# A minibinder against ribosomal protein bS6

## The starting design and how it sits

The starting design is an 80-residue helical minibinder against the small ribosomal subunit protein bS6 from Alphaproteobacteria.

Target sequence: MPNYEHVFICRQDLTSAQAETIAEEFKGTLIDNGGKVFGTEYWGLRSIAYRMNKNRKGHYFMFKSESNSKAVAEMERLMNIHEDIMRFLTIKVKEHADGDSIMMNNKSKDDEERV

Starting design: SLLLRMQKTKVSQQLEVLAIVFPQFAKVLNEKIEEVERAESLEQIEQILKDLAEEFRDKNAYIHKALESILETHQEAVAQ

Predicted starting complex, target first:
């Protein structure tokens, strides 16, 4: 099965715990459709480019998977209609990198203030 | 025309995620989002993605990887 990295951004007015619950729901959707999930990273409550002026920050998550195209499509369908998901991106990769992503090293101070 | 509109929206949103994740590259990424939104054909979108992927080959390995995936997905949608 192909390897993926799934990035998604939840609206800022959620707590980090609420956003984590949403991340767990999407990982569950992928697993229920035959995927495997290997790692999850919370990149924090981070600023968004000025182009999305309605929402100034969002909760950034990334998780790694080994999955099939049907499972990914179903998860993305649900993300498209989820009221708390602002944006998402699925990246097909050859293999998963070892250790934490570069974003874990660049977490902003702001994500430490969220509960 | 319908596929063109769909691909403009999808690719723009995918590039927007990259601009959000990597704010140091947001200016160049937002400029390319505008080019995608102005594209008159699926082939123009494909070329924009190819050029952008090449630009990031030596600038940011994660962005380069993501752009190659976005390009592949666009090409698959066009082939259908």
């Amino acid at each position: 099965m192909p390897n993926y990295e799934h990035v998604f951004i939840c609206r800022q007015d959620l707590t980090s715990a609420q956003a984590e619950t949403i991340a767990e729901e999407f990982k569950g959707t992928l697993i229920d459709n035959g995927g495997k999930v290997f790692g999850t990273e919370y990149w924090g409550l981070r600023s968004i480019a000025y182009r999305m002026n309605k929402n100034r920050k969002g909760h950034y998550f990334m998780f790694k998977s080994e999955s099939n195209s049907k499972a990914v499509a179903e998860m993305e369908r649900l993300m498209n209609i989820h009221e708390d998901i602002m944006r998402f991106l699925t990246i097909k990769v050859k293999e998963h990198a070892d250790g934490d992503s570069i974003m874990m090293n660049n977490k902003s101070k702001d994500d430490e203030e969220r509960v | 025309s319908l596929l063109l509109r769909m691909q403009k929206t999808k690719v723009s949103q995918q590039l927007e995620v990259l601009a959000i994740v990597f704010p140091q590259f947001a200016k160049v990424l937002n400029e390319k989002i505008e080019e995608v939104e102005r594209a008159e054909s699926l082939e123009q979108i494909e070329q924009i993605l190819k050029d952008l992927a090449e630009e990031f080959r030596d600038k940011n390995a994660y962005i380069h990887k993501a752009l190659e995936s976005i390009l592949e997905t666009h090409q698959e949608a066009v082939a259908q």

All structures and effects described here come from computer prediction, and none has been measured.

Binder helix 1 lies across the target's strands, with Val17 and Leu18 on target Leu89, Ile20 and Val21 on target Tyr60, and Glu16 in a salt bridge with target Arg87. From helix 2, Glu37 pairs with Arg51 in a target loop. Helix 4 rests Tyr62, Ala66 and Ser69 on target Ile91.

Each candidate mutates the current lead, the best binder design so far, and its mutations carry forward only if it takes over that role.

## The target's strands and the loop beside them

With aspartate in place of Glu34 and asparagine in place of Ser69, affinity is estimated to be lower than that of the starting design. Ser69 touches target Ile91 and hydrogen-bonds to the backbone of target Lys92, while Glu34 only grazes target Arg51. The candidate cannot be placed reliably, so disruption of the serine's fit is only a guess.

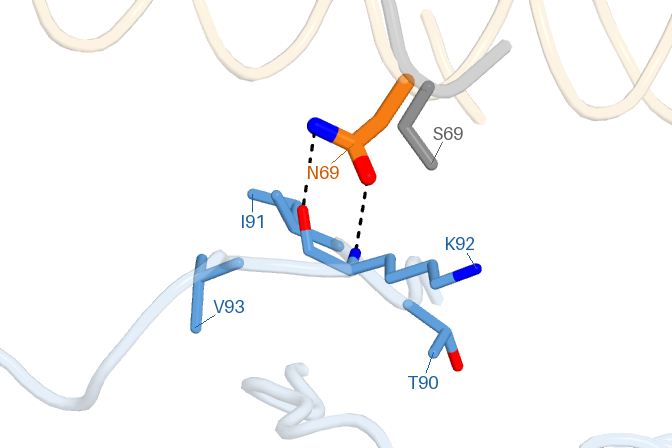
Asparagine (orange) in place of Ser69 (gray), with target residues Thr90 to Val93 in blue. Dashes in these pictures mark polar contacts in a single prediction; a bond that most other predictions lack is treated as absent in the text.

Compared with the current lead, the binder carrying aspartate in place of Ile20 shows a predicted gain in affinity. Both side chains lie against target Ile48 and Tyr60. Aspartate gives up target Ile9 but adds a salt bridge to target Arg87 and a hydrogen bond to the backbone of target Ala49, which probably repay the lost packing. This becomes the current lead.

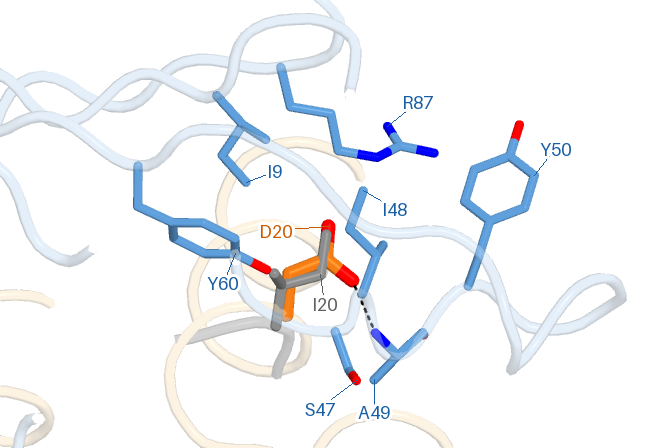
Aspartate in place of Ile20, with target Ile48, Ala49, Tyr60 and Arg87.

Methionine in place of Glu16, together with leucine in place of Phe22, is expected to reduce binding sharply. Methionine cannot keep the salt bridge to target Arg87, whereas Phe22 has only a glancing contact with target Met103 to lose. The missing charge is the likelier cause, though no dependable model of the complex emerges.

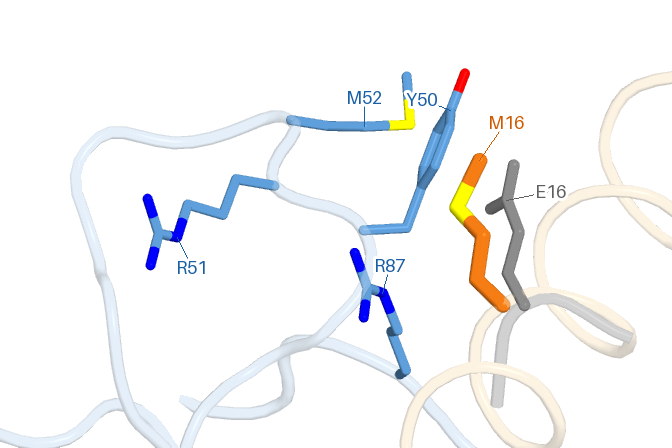
Methionine in place of Glu16, with target Tyr50, Arg51 and Arg87.

With aspartate in place of Glu37 and arginine in place of Glu76, estimated affinity is close to that of the current lead. The shorter acid still reaches target Arg51, and position 76 makes no lasting contact in either form. Neither mutation is kept.

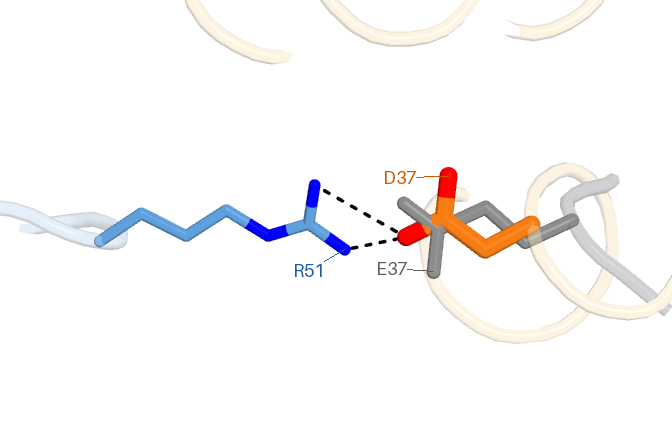
Aspartate in place of Glu37, with target Arg51.

## The strand surface at target Val7, Leu89 and Ile91

The binder carrying isoleucine in place of Val17 and alanine in place of Tyr62 shows a computed loss of affinity. Position 17 loses target Val7, and position 62 trades a hydrogen bond to target Glu5 and packing on target Ile91 for contact with target Ile102. The binder shifts, taking its Val21 off target Trp43 and Tyr60. Either mutation could be responsible.

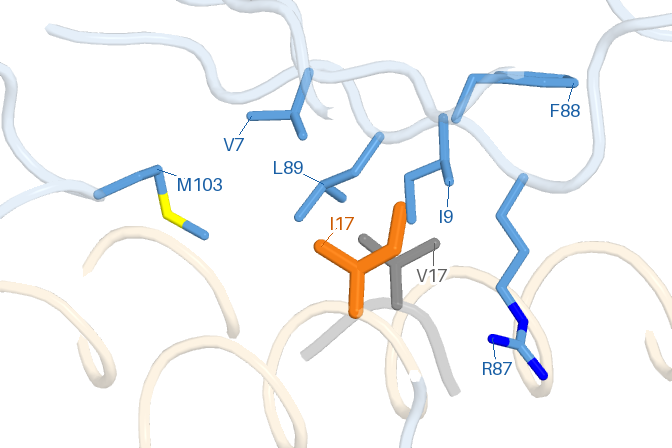
Isoleucine in place of Val17, with target Val7, Arg87, Phe88 and Leu89.

Glutamine in place of Glu34, with leucine in place of Ile70, is predicted to reduce binding. Ile70 rests on target Leu89, but neither new side chain holds a contact, and binder Asp20 loses its salt bridge to target Arg87. Leucine's different branching may suit this spot less well.

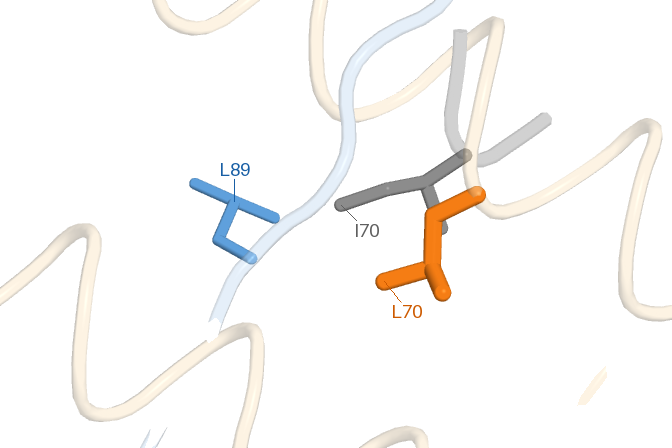
Leucine in place of Ile70, with target Leu89.

With alanine in place of Ser12, leucine in place of Gln13, alanine in place of Asn30 and tryptophan in place of Tyr62, affinity is estimated to be higher. Tryptophan keeps the hydrogen bond to target Glu5 and the packing on target Ile91, and its larger ring system also reaches target Val7. Binder Ala30 newly meets target Tyr50, while positions 12 and 13 hold no stable contact. The added nonpolar packing plausibly outweighs some lost at binder Glu16 and Ile70, though no single mutation can be credited. All four enter the current lead.

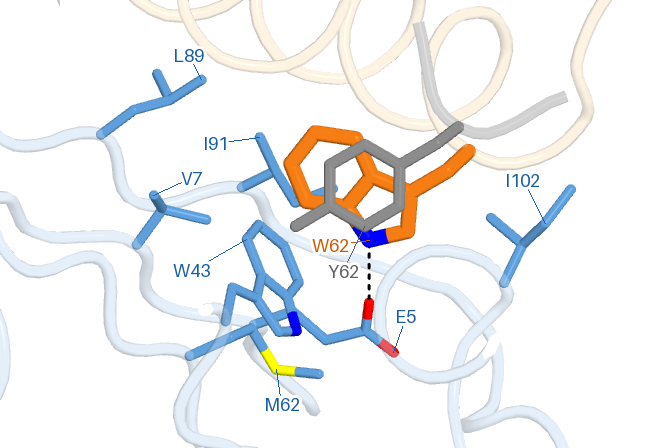
Tryptophan in place of Tyr62, with target Glu5, Val7 and Ile91.

## The surface from target Ile48 and Tyr50 across to Met103

The binder carrying lysine in place of Leu18 and alanine in place of Asp20 shows a large predicted loss of affinity. Its position on the target is uncertain. Lysine would bring a charge to nonpolar target Leu89, and alanine cannot form the aspartate's polar bonds, so both may contribute.

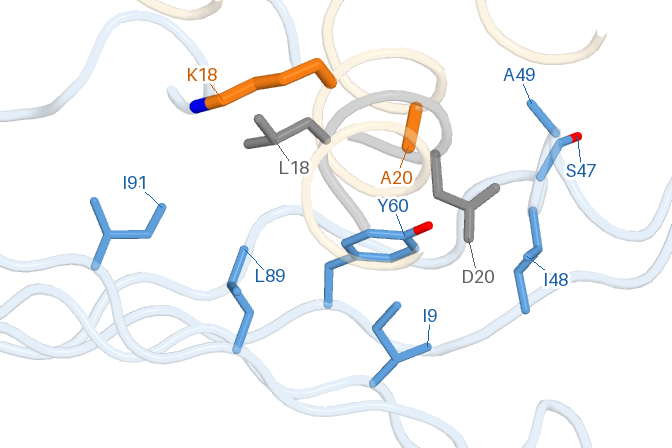
Alanine in place of Asp20 and lysine in place of Leu18, with target Ile48, Tyr60 and Leu89.

The modelled effect of leucine in place of Asp20 and aspartate in place of Thr73 is to boost binding. Position 20 gives up its salt bridge and its hydrogen bonds to the target backbone, and nestles among target Ile9, Ile48, Tyr50 and Tyr60. Position 73 stays clear of the target. Since aspartate outperforms isoleucine earlier, shape seems to matter here as well as nonpolar character. Both mutations carry forward.

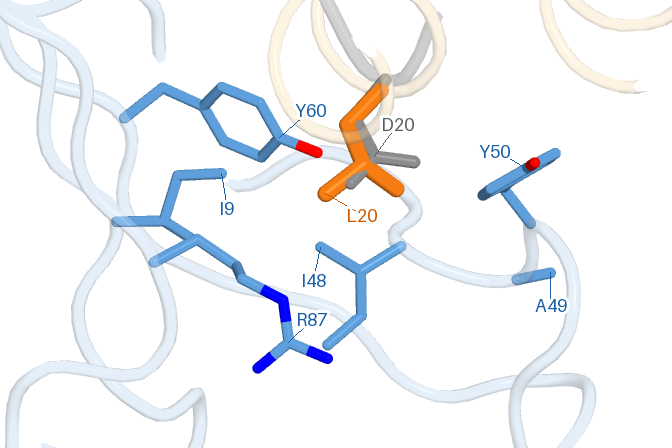
Leucine in place of Asp20, with target Ile9, Ile48, Tyr50 and Tyr60.

With valine in place of Phe22 and lysine in place of Ala66, estimated affinity falls far below that of the current lead. No trustworthy bound arrangement is found. Valine may be too short to replace the ring against target Met103, and lysine may crowd the spot where alanine meets target Ile91.

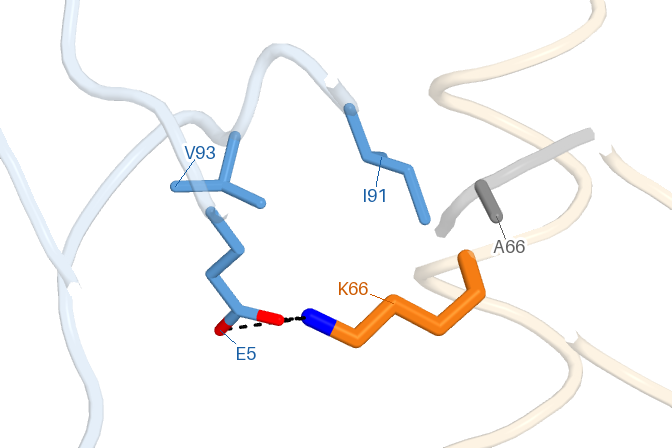
Lysine in place of Ala66, with target Glu5, Ile91 and Val93.

The binder carrying methionine in place of Phe22 shows essentially no change in predicted affinity. Methionine also leans on target Met103, suggesting that this contact needs no aromatic ring. The current lead keeps phenylalanine.

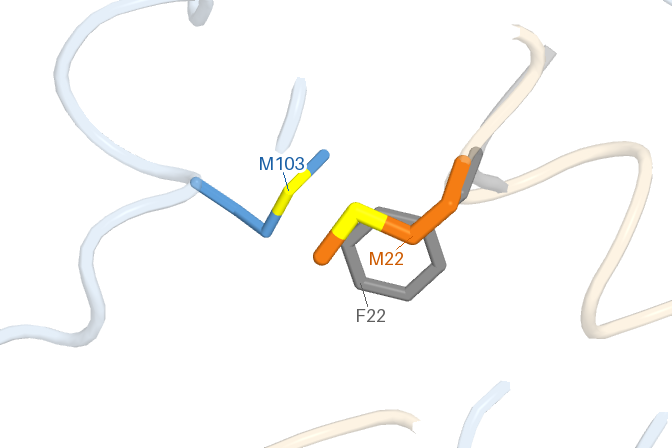
Methionine in place of Phe22, with target Met103.

Leucine in place of Gln14, tyrosine in place of Glu16, proline in place of Leu18 and leucine in place of Ala30 are together expected to weaken binding greatly. The replaced residues contact target Leu89, Arg87 and Tyr50, and the new contacts cannot be established. Proline may distort helix 1 and tyrosine removes a charge, but these effects cannot be separated.

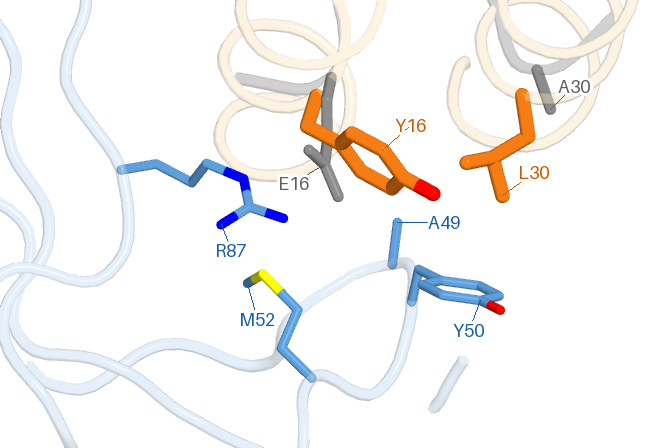
Tyrosine in place of Glu16 and leucine in place of Ala30, with target Tyr50 and Arg87.

## Polar contacts at target Lys94 and Arg87

With glutamate in place of Lys65 and serine in place of Ala79, affinity is estimated to exceed that of the current lead. Position 65 stays on target Val93 and exchanges a salt bridge with target Glu5 for a hydrogen bond to the backbone of target Lys94. An acid may suit this lysine-bearing stretch. Binder Val17 also regains target Val7, while position 79 remains out of contact. Both mutations join the current lead.

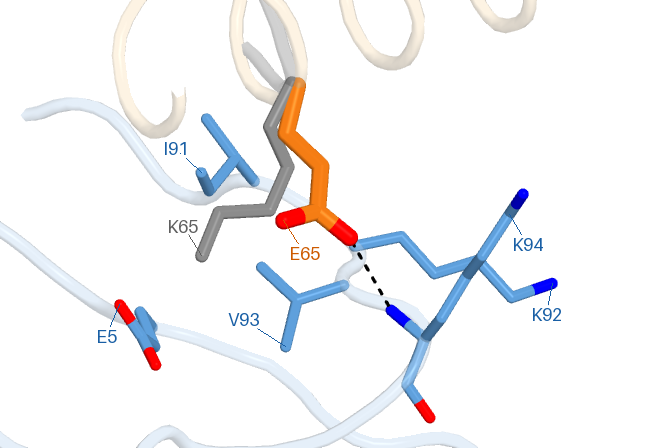
Glutamate in place of Lys65, with target Glu5, Val93 and Lys94.

The binder carrying glutamine in place of Glu16 shows a large computed loss of affinity. Glutamine still touches target Tyr50, but the salt bridge to target Arg87 becomes a hydrogen bond. Because the side chains are nearly the same size and nothing else is mutated, this points to the negative charge.

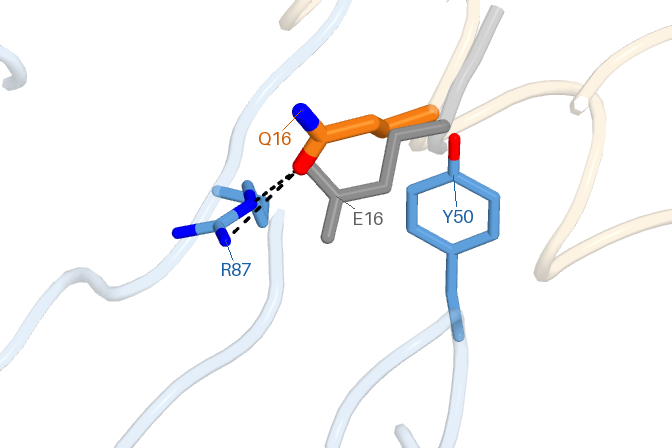
Glutamine in place of Glu16, with target Tyr50 and Arg87.

Aspartate in place of Glu16, with leucine in place of Val36, is predicted to cut binding severely. Aspartate forms salt bridges with target Arg87 and Arg51 and a hydrogen bond with target Tyr50, but lacks glutamate's packing. Binder Val21 loses its contacts with target Arg46 and Tyr60. Charge alone may be insufficient without glutamate's reach, although Leu36, which has no lasting target contact, could act indirectly.

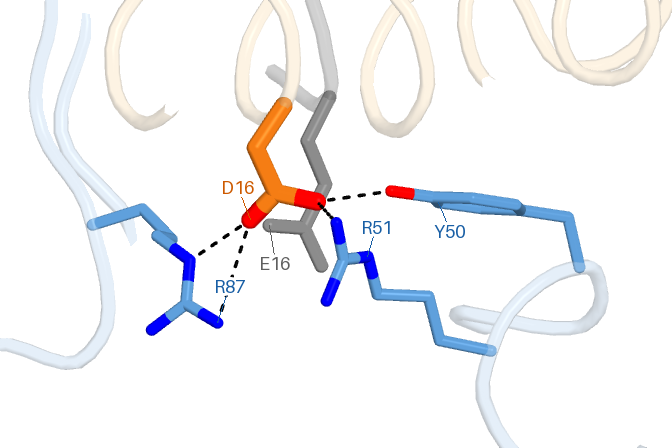
Aspartate in place of Glu16, with target Tyr50, Arg51 and Arg87.

## The target strand from Leu89 to Lys92 and its surroundings

With methionine in place of Leu18 and leucine in place of Glu34, estimated affinity is far lower. Methionine only brushes target Leu89, where Leu18 packs, and position 34 loses its faint contact with target Arg51. Binder Ile33 and Glu37 also let go of the target loop, so the trouble could start in either helix.

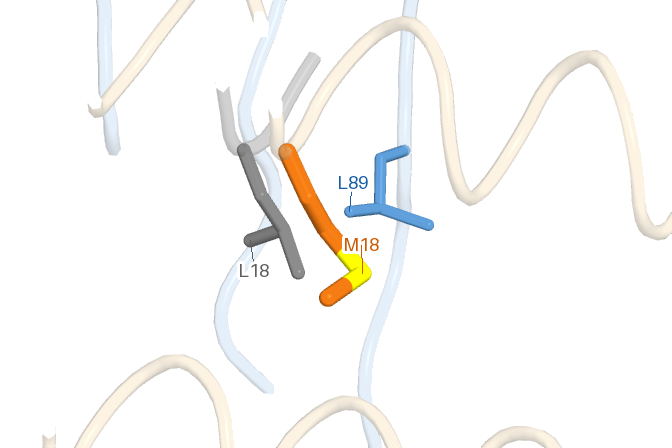
Methionine in place of Leu18, with target Leu89.

The binder carrying aspartate in place of Glu16, phenylalanine in place of Leu20, tryptophan in place of Ala66 and aspartate in place of Glu72 shows a steep predicted loss of affinity. It finds no convincing position on the target. The large rings may overfill the sites at target Ile48 and Ile91, and the shorter acid at position 16 may add to the cost.

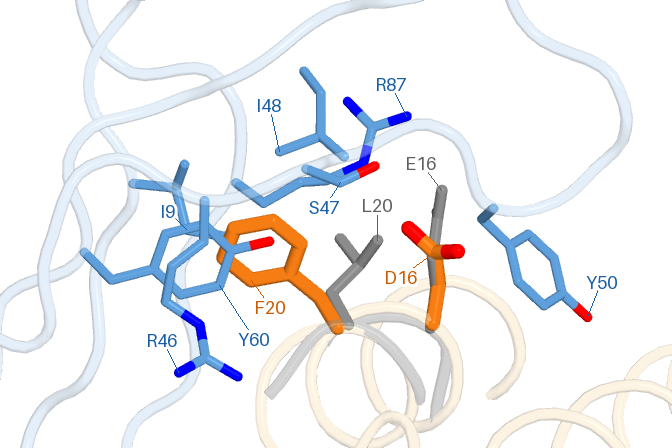
Phenylalanine in place of Leu20 and aspartate in place of Glu16, overlaid on the earlier design's pose, with target Ile48, Tyr50, Tyr60 and Arg87.

Aspartate in place of Gln14, with glycine in place of Ser69, is expected to reduce binding greatly. Position 14 still meets target Leu89, but glycine loses the serine's packing on target Ile91 and Lys92 and its bond to the latter's backbone. Glycine may also loosen the helix, though a cost from the aspartate cannot be excluded.

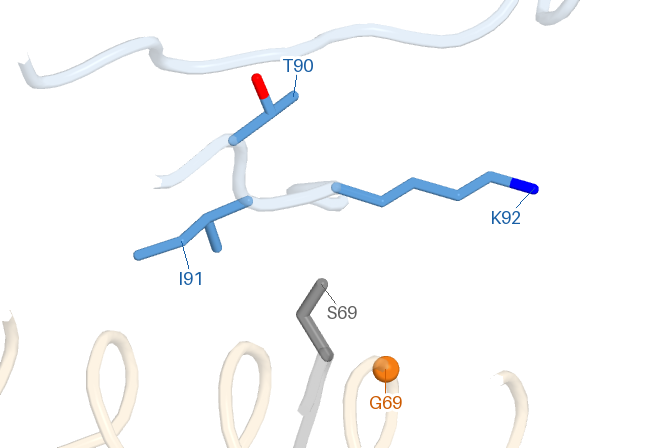
Glycine in place of Ser69, with target Thr90, Ile91 and Lys92.

## The whole interface

The best design overall is the candidate that introduces Glu65 and Ser79, and it inherits Ala12, Leu13, Leu20, Ala30, Trp62 and Asp73. Its interface is modelled with confidence, and its predicted binding is far better than the starting design's.

Final design: SLLLRMQKTKVALQLEVLALVFPQFAKVLAEKIEEVERAESLEQIEQILKDLAEEFRDKNAWIHEALESILEDHQEAVSQ

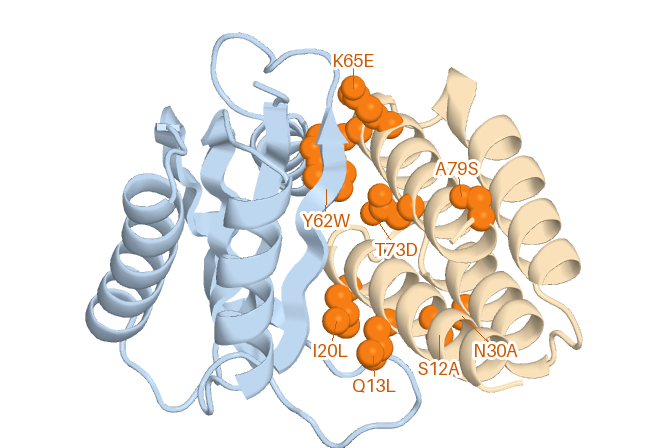
The final complex, with the target pale blue, the binder pale orange and side chains that differ from the start as orange spheres.

On binder helix 1, the predictions favor glutamate at 16 against target Arg87, valine at 17 and leucine at 18 over target Leu89, and leucine at 20 and valine at 21 around target Tyr60. Phenylalanine or methionine serves at loop position 22. On helix 2, they favor alanine at 30 beside target Tyr50 and either acid at 37 for target Arg51. On helix 4, they favor tryptophan at 62, alanine at 66 and isoleucine at 70 for packing, with glutamate at 65 and serine at 69 bonding to the target backbone.

The clearest thing to avoid is removing the charge at binder position 16. Evidence from combined mutations also argues against shortening that acid, replacing Leu18 or Ser69, putting bulk at 66, or using alanine or phenylalanine at 20.